Scientist: The target is a DUF1857 domain-containing protein from Pseudohongiella, possibly a single domain of it: MEFEHIIEVNDLSNPDMLALSREVLWQGLVYRASYPDHFNPALSCRLEPGTENRFVRCIDVGELQLRDEVTLVPMQEIHTLIDGRTQAMHAESVTSIDEPEPGRLFVRFRYRRDAIAVEGGLNANDYLKEAYRQQDLEAIKTIREMAANKQLSGNSGH

The starting design is a 63-residue minibinder: MTKKEKKAAKFRKFLKKMSKPELEFLMLVLPGIIEASEDDDDDDLLVIFARALFEVYYEKEKN

Co-folded model of the target and the binder:
């Protein structure tokens, strides 16, 4: 199963909305990648030591244990891989920042994972795609709240 | 049975065929809200699906 969606982070037509810098948005996305259990209470996570831009998340959900390889392309993209060739489940993601105009920020989420079998006219993959959309919307909302509360270190001036 | 109850029953029947690890894998992406809020009791099929998932999962956990 493969799909993508886009979330507008800054709406420059809305003067009441705090506009995030690309750097603050990036730090929020990296925070989510590093602490996914802060965004989803159904899982726990620990990080294995790695490099600045490449590390492993060890994710537990109930008795399921997954190794999730994270690659950062600074200020641009976050890639994740749960490799189904070596694990029970396969999931890939790419989270990228799009800035078509200065200060107009979008986050693009692209997913590729094992599909759920369609049965009896029920396609649970439609609900799964919607779950991804809602989880990502909530994460962006949380990142905006963290930024408003000064919990994300941005470039404070230059 | 209401349309919501029929849909919830259909979701539970489908989810009961899944293995415990498959249900756990779905929980990676569903909202982490264990309770489907009663304010979200409306026609939101995702909430009905997520509630059914957690109900089925916890039934398997007891066994």
């Amino acid at each position: 199963m493969e799909f993508e969606h886009i979330i507008e982070v800054n709406d420059l037509s809305n003067p009441d909305m705090l506009a995030l810098s690309r750097e603050v948005l990036w730090q929020g996305l990296v925070y989510r990648a590093s602490y996914p259990d802060h965004f989803n209470p159904a899982l726990s996570c620990r990080l294995e030591p790695g490099t600045e831009n490449r590390f492993v998340r060890c994710i537990d959900v109930g008795e399921l244990q997954l190794r999730d390889e994270v690659t950062l392309v600074p200020m641009q993209e976050i890639h994740t891989l749960i490799d189904g060739r070596t694990q029970a489940m396969h999931a890939e993601s790419v989270t990228s920042i799009d800035e078509p105009e200065p200060g107009r920020l979008f986050v693009r989420f692209r997913y590729r994972r094992d599909a759920i079998a369609v049965e009896g006219g029920l396609n649970a993959n439609d609900y799964l795609k919607e779950a991804y959309r809602q989880q990502d919307l909530e994460a962006i909302k949380t990142i905006r709240e963290m930024a408003a509360n000064k919990q994300l270190s941005g470039n404070s001036g230059h | 049975m209401t349309k919501k109850e029929k849909k919830a029953a259909k979701f539970r029947k489908f989810l009961k065929k899944m293995s415990k690890p498959e249900l756990e894998f779905l929980m990676l992406v569903l909202p982490g809200i264990i309770e489907a809020s009663e304010d979200d009791d409306d026609d939101d099929l995702l909430v009905i699906f997520a509630r059914a998932l957690f109900e089925v999962y916890y039934e398997k956990e007891k066994n």

Where does it sit?

Colleague: Across a site built from a helical stretch (A124, Y127, L128, A131), strand residues (V61, L64, L66) and loops (N40, E63, M89, I116, E119, L122). The binder's first helix lies along I116 to A124, its second reaches from the strands to the helical stretch, and its fourth covers Y127. Structures and effects on binding all come from computation, not experiment. Each candidate is compared with the reference, the best design so far.

Scientist: What happens when the binder takes L26K and L30Y?

Colleague: Predicted affinity falls. L26, in the second helix, lies against the target's I116 and L128; lysine keeps only I116. Y30, in a loop, adds hydrogen bonds to the backbone of the target's Y127 and L128. Putting a charge on a greasy patch may outweigh that gain.

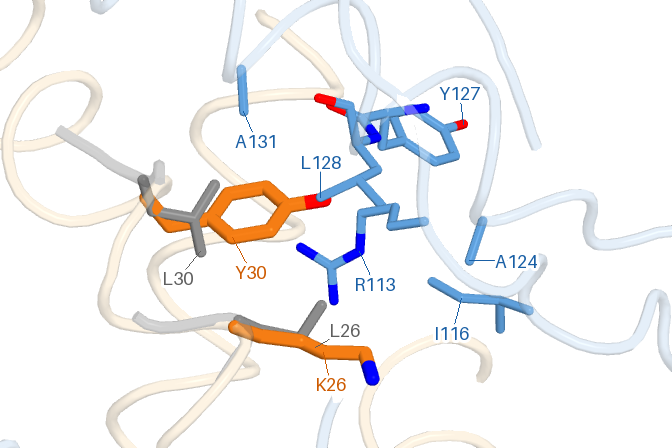
L26K and L30Y near target I116, Y127, L128 and A131, with old side chains gray, new ones orange and target residues blue. Here and below, any dashes link polar atoms that lie close in one sampled model; some don't hold up in repeat predictions, and the text doesn't count them.

Scientist: How about P21M with L46R?

Colleague: Predicted affinity falls sharply, and the complex cannot be placed reliably, so the new contacts are unknown. P21 only grazes the target, whereas L46, in the fourth helix, rests on its Y127, E130 and A131. Arginine may suit that largely nonpolar seat poorly.

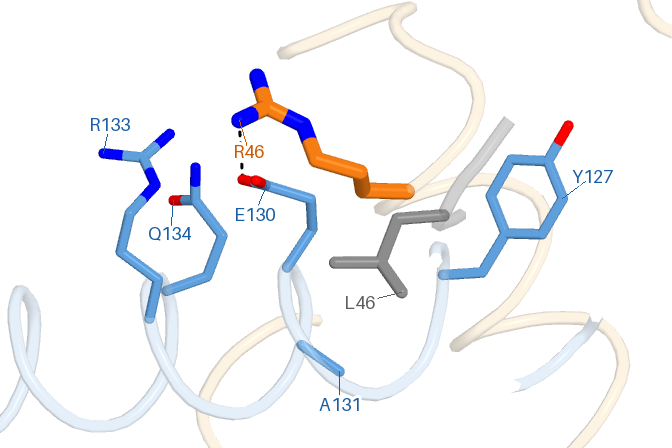
L46R beside target Y127, E130, A131 and Q134.

Scientist: And E24V, L45E and L46Q together?

Colleague: There is a large fall in predicted affinity. E24, in the second helix, hydrogen-bonds to the backbone of the target's E63 and L64, which valine's side chain cannot do. E45 and Q46 both hydrogen-bond to target Y127, but Q46 loses A131, and binder F25 leaves L64 and L66. The new polar bonds apparently do not cover the losses.

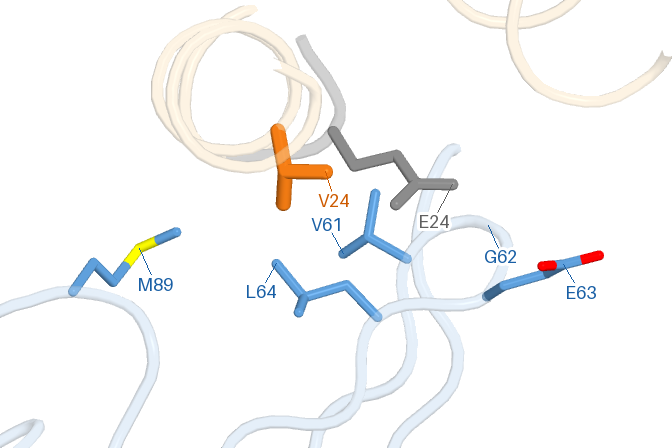
E24V beside target V61, G62, E63 and L64.

Scientist: What do F14L and E35Q do?

Colleague: Predicted affinity rises, and this candidate becomes the reference. In the first helix, the smaller L14 keeps the target's I116 and E119 but gives up L122 and A124. Position 35 has no lasting contact either way, while binder E22 now meets target M89. Leucine may fit more comfortably, but neither mutation is isolated.

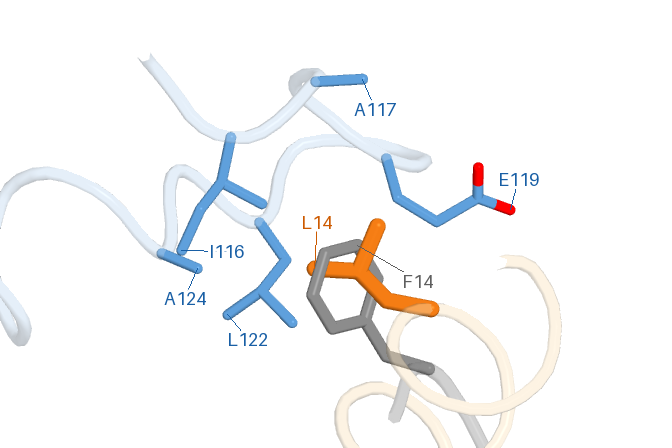
F14L among target I116, E119, L122 and A124.

Scientist: From there, K10L and E24H?

Colleague: Predicted affinity falls a long way. Position 10 only skims the target loop around L122, before and after. H24 hydrogen-bonds to the backbone of target V61 instead of E63 and L64, so a bond elsewhere on that stretch may be no substitute.

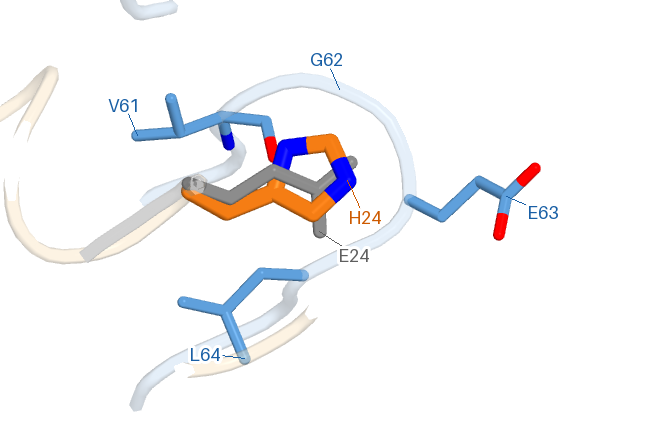
E24H next to target V61, G62, E63 and L64.

Scientist: What about F11I with E24Y?

Colleague: This pair lowers predicted affinity. F11, in the first helix, spans the target's L122 and Y127; isoleucine reaches only L122. Y24 lies along target V61 to L64 without glutamate's backbone bonds. Either loss could matter, despite a new salt bridge from binder K13 to target E119.

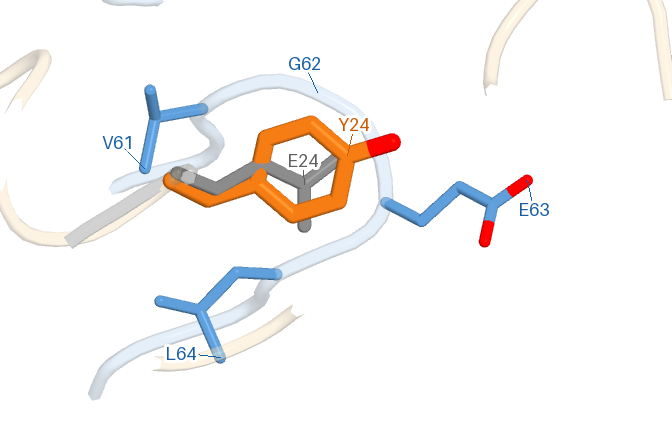
E24Y alongside target V61, G62, E63 and L64.

Scientist: Suppose the mutations are L14M and P21W.

Colleague: Then predicted affinity falls steeply. M14 trades the target's I116 and E119 for A124. W21, in the second helix, settles against target A88 and M89, while binder E22 loses M89. The bulky ring may crowd out its neighbour.

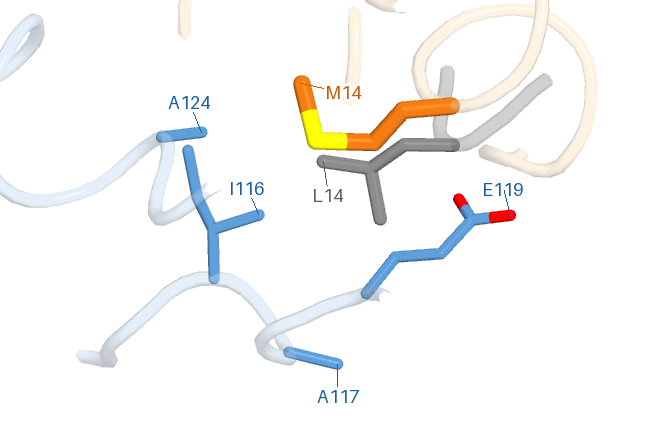
L14M near target I116, A117, E119 and A124.

Scientist: And K17Q with L26K?

Colleague: A large fall in predicted affinity follows, and the binder shifts position. Neutral Q17 loses lysine's salt bridge to target E119, and K26 holds neither I116 nor L128. Both candidates carrying L26K fare worse, which suggests this patch prefers a hydrophobic partner.

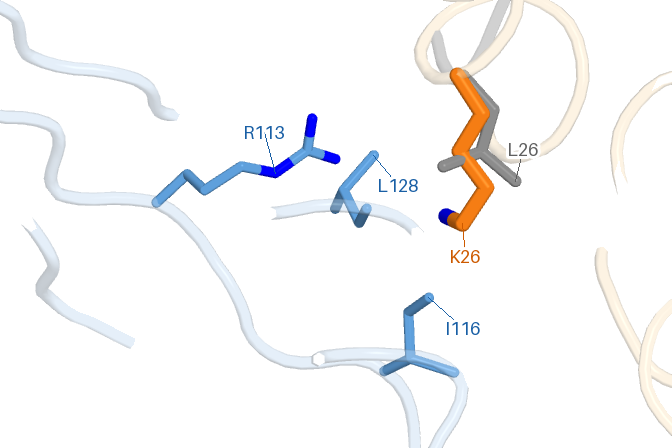
L26K with target R113, I116 and L128.

Scientist: How does E24I with L46F fare?

Colleague: Predicted affinity falls heavily. I24 touches the target's V61 and L64 but cannot make glutamate's hydrogen bonds. F46 keeps target Y127 and E130 and loses A131, and binder L14 comes away from I116. The pairing leaves phenylalanine's own effect unclear.

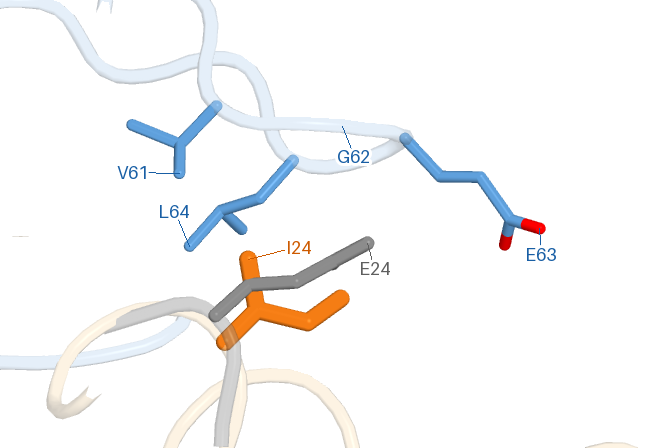
E24I against target V61, G62, E63 and L64.

Scientist: What comes of F11Y and I33E?

Colleague: Predicted affinity falls. Y11 keeps the target's L122 and Y127 and adds a hydrogen bond to Y127. In the third helix, E33 swaps isoleucine's contact with target A131 for a salt bridge to K141, but also sits close to the negative E138. That repulsion may contribute, as may binder L14 losing I116 and E119.

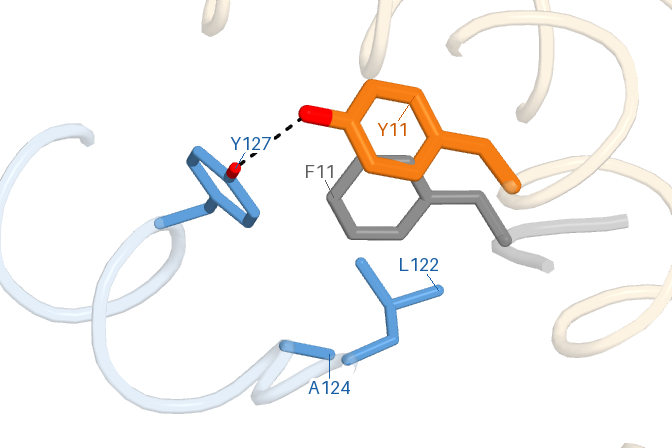
F11Y near target L122, A124 and Y127.

Scientist: And F11L with E24T?

Colleague: Again predicted affinity falls. L11 retains the target's L122 and Y127, while T24 touches V61 and L64 without the backbone bonds. Every substitute for E24 loses the bonds to E63 and L64, a plausible common cause, although each comes with other mutations.

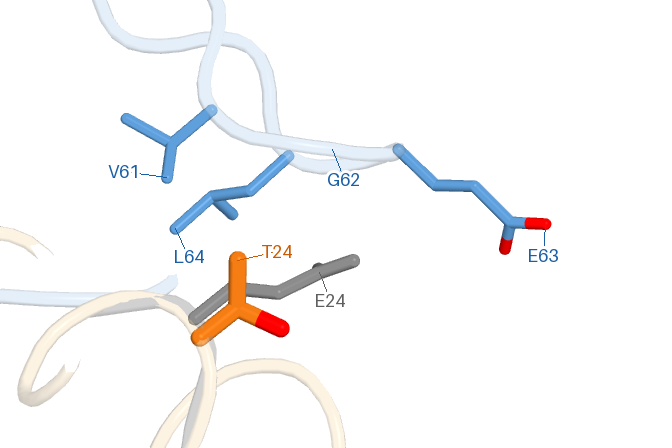
E24T beside target V61, G62, E63 and L64.

Scientist: What about P21E, L30F and L46F?

Colleague: Predicted affinity rises, making this the reference. E21 rests against target L64, which proline hardly reaches. F30 spreads over the target's Y127, L128 and A131, where leucine only brushes A131. F46 keeps leucine's partners and adds Q134. Broader aromatic coverage of this helical face is a likely reason, though the credit is shared. L46F also appears in the large fall with E24I, so its context seems to matter.

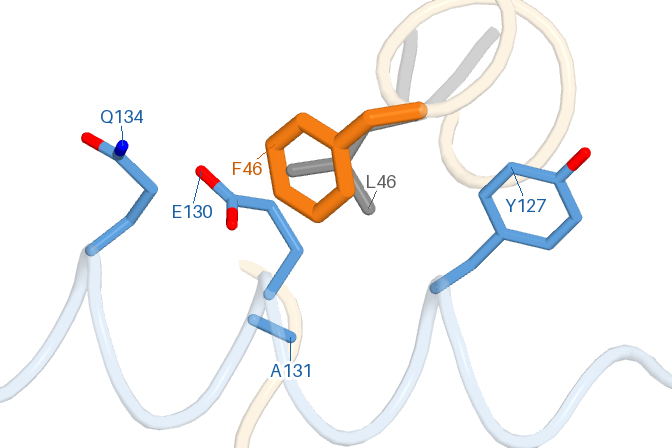
L46F against target Y127, E130, A131 and Q134.

Scientist: On that reference, K7F and L28I?

Colleague: They raise predicted affinity, and both carry forward. K7, in the first helix, has no lasting contact, whereas F7 lies against target L122. In the second helix, I28 keeps the backbone bond to target N40 and the contact with V61, exchanges L43 for A42, and drops a bond to Q135. Binder K10, F11 and K13 also pick up target L122, A124 and E119, respectively, so a better-seated first helix may explain the gain.

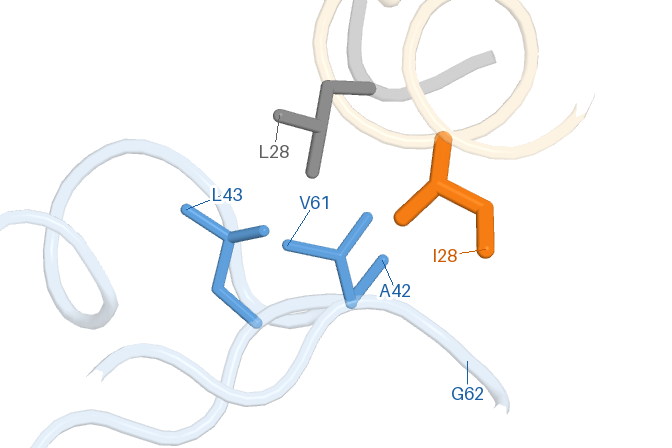
L28I near target A42, L43, V61 and G62, with the old binder superimposed on the new pose.

Scientist: What do E22D and N63Q change?

Colleague: Predicted affinity falls markedly, and the binder moves. E22 leans on target M89 despite the like charge of nearby D114; the shorter aspartate loses that contact. Binder position 63 stays clear of the target either way. The first helix also loses contacts, so glutamate's reach may help hold the pose.

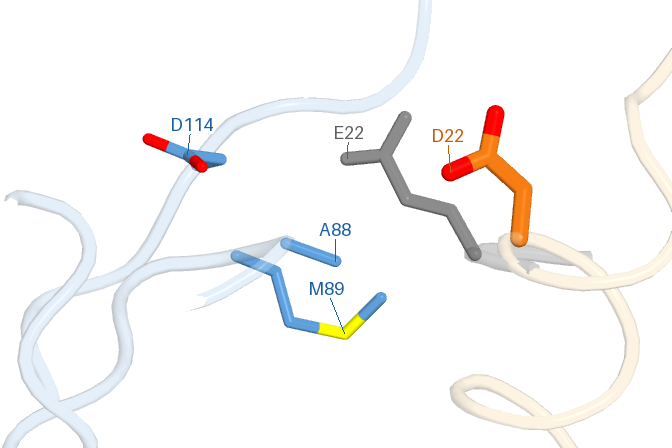
E22D near target A88, M89 and D114.

Scientist: And A8S with K10A?

Colleague: The fall in predicted affinity is large, and the contacts do not explain it. Position 8 stays off the target, and A10 still touches target L122, as lysine does.

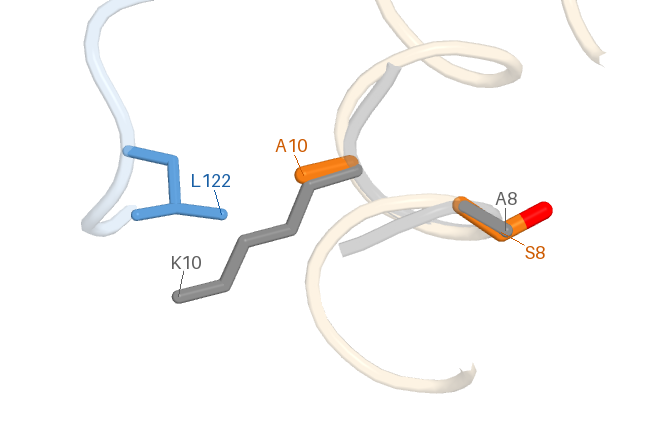
K10A and A8S with target L122, the old binder overlaid on the new pose.

Scientist: How about F11A with E22D?

Colleague: Predicted affinity falls, with a shift in pose. Without the ring, position 11 loses the target's A124 and Y127 and scarcely reaches L122. D22 only grazes target M89. Binder F7 moves onto Y127, but that seemingly fails to make up for the shortened side chains.

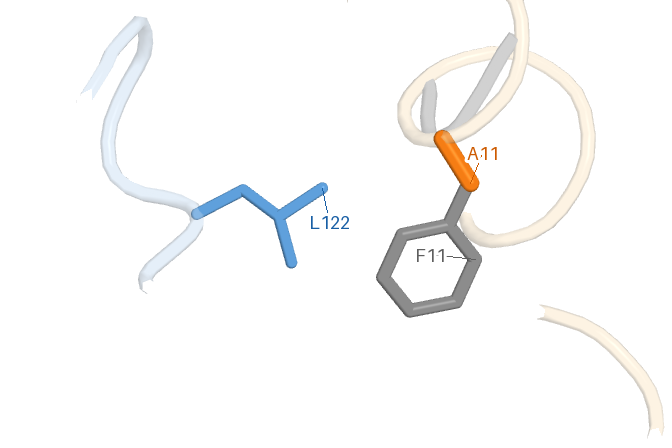
F11A by target L122, with the old binder placed over the new pose.

Scientist: What happens with P31A and V47G?

Colleague: Predicted affinity falls here too. Position 31, in the third helix, only brushes the target near N40 with either residue, and position 47 makes no lasting contact. Yet binder F7 and K10 lose target L122. The effect may be indirect, since glycine tends to destabilize helices and removing proline frees the backbone.

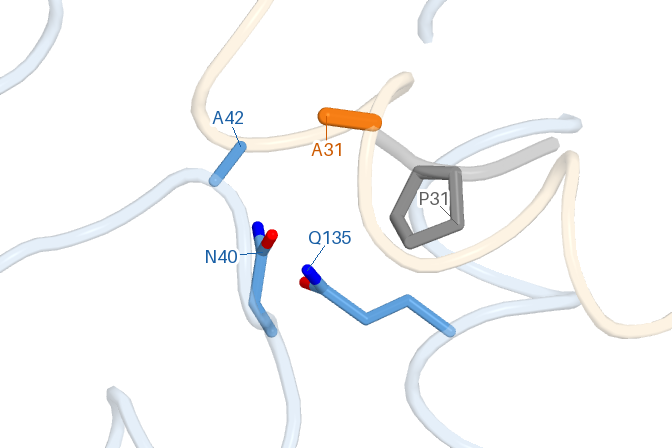
P31A near target N40, A42 and Q135.

Scientist: And K10A with R51I?

Colleague: These lower predicted affinity. A10 now hardly reaches target L122, and position 51 stays off the target with either side chain. Binder F7, F11 and K13 lose L122, A124 and E119, respectively, which points to a looser first helix. The reference stands.

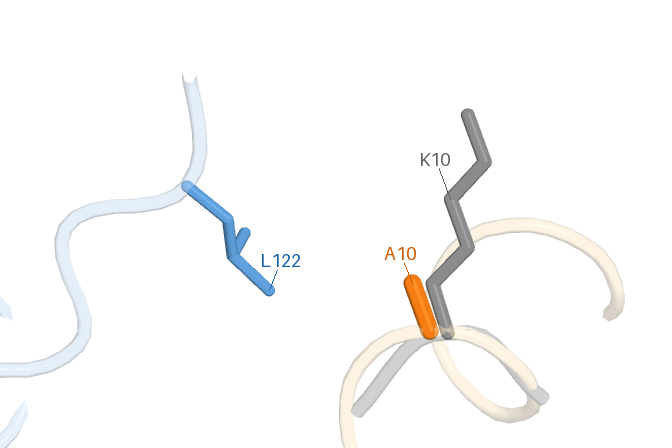
K10A beside target L122, with the old binder superimposed on the new pose.

Scientist: Which design comes out best overall?

Colleague: The one carrying K7F, F14L, P21E, L28I, L30F, E35Q and L46F: MTKKEKFAAKFRKLLKKMSKEELEFLMIVFPGIIQASEDDDDDDLFVIFARALFEVYYEKEKN

Its predicted affinity is far above the starting design's, and its interface is modelled with confidence.

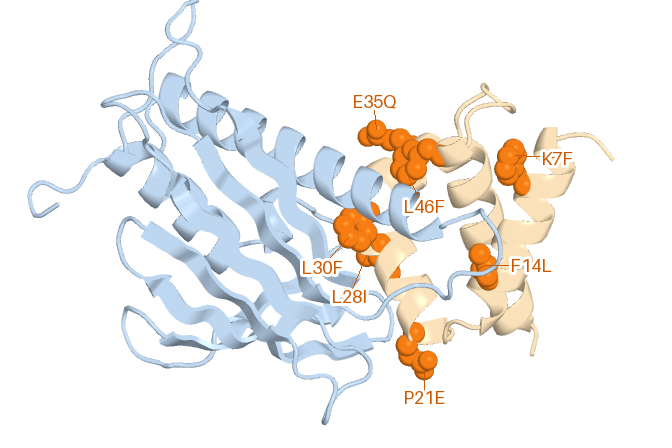
The final complex, with the target pale blue, the binder pale orange and side chains that differ from the start as orange spheres.

Scientist: So what does this target want from a binder?

Colleague: The predictions favor broad hydrophobic coverage, with polar groups in particular places. Binder F30, F46 and F49 cover the target's helical face from A124 to Q135, helped by L45 and by L26 against L128. F7 and F11 sit on target L122, with leucine at 14 and lysine at 10 nearby, while K13 and K17 pair with the negative E119. In the second helix, F25 and I28 supply nonpolar contact with target V61, and the backbone at 28 and 29 bonds to N40. Glutamate is favored at 24, where it hydrogen-bonds to the backbone of target E63, and at 22, where it reaches M89.

The predictions argue against replacing E24, F11 or K10, shortening E22, putting lysine at 26, or putting arginine or glutamine at 46. Methionine or tryptophan at 21, an acid beside target E138 and glycine in the fourth helix also appear only in candidates that fare worse. Because the mutations always come in groups, these preferences are inferences, firmest where the same pattern recurs, as at position 24.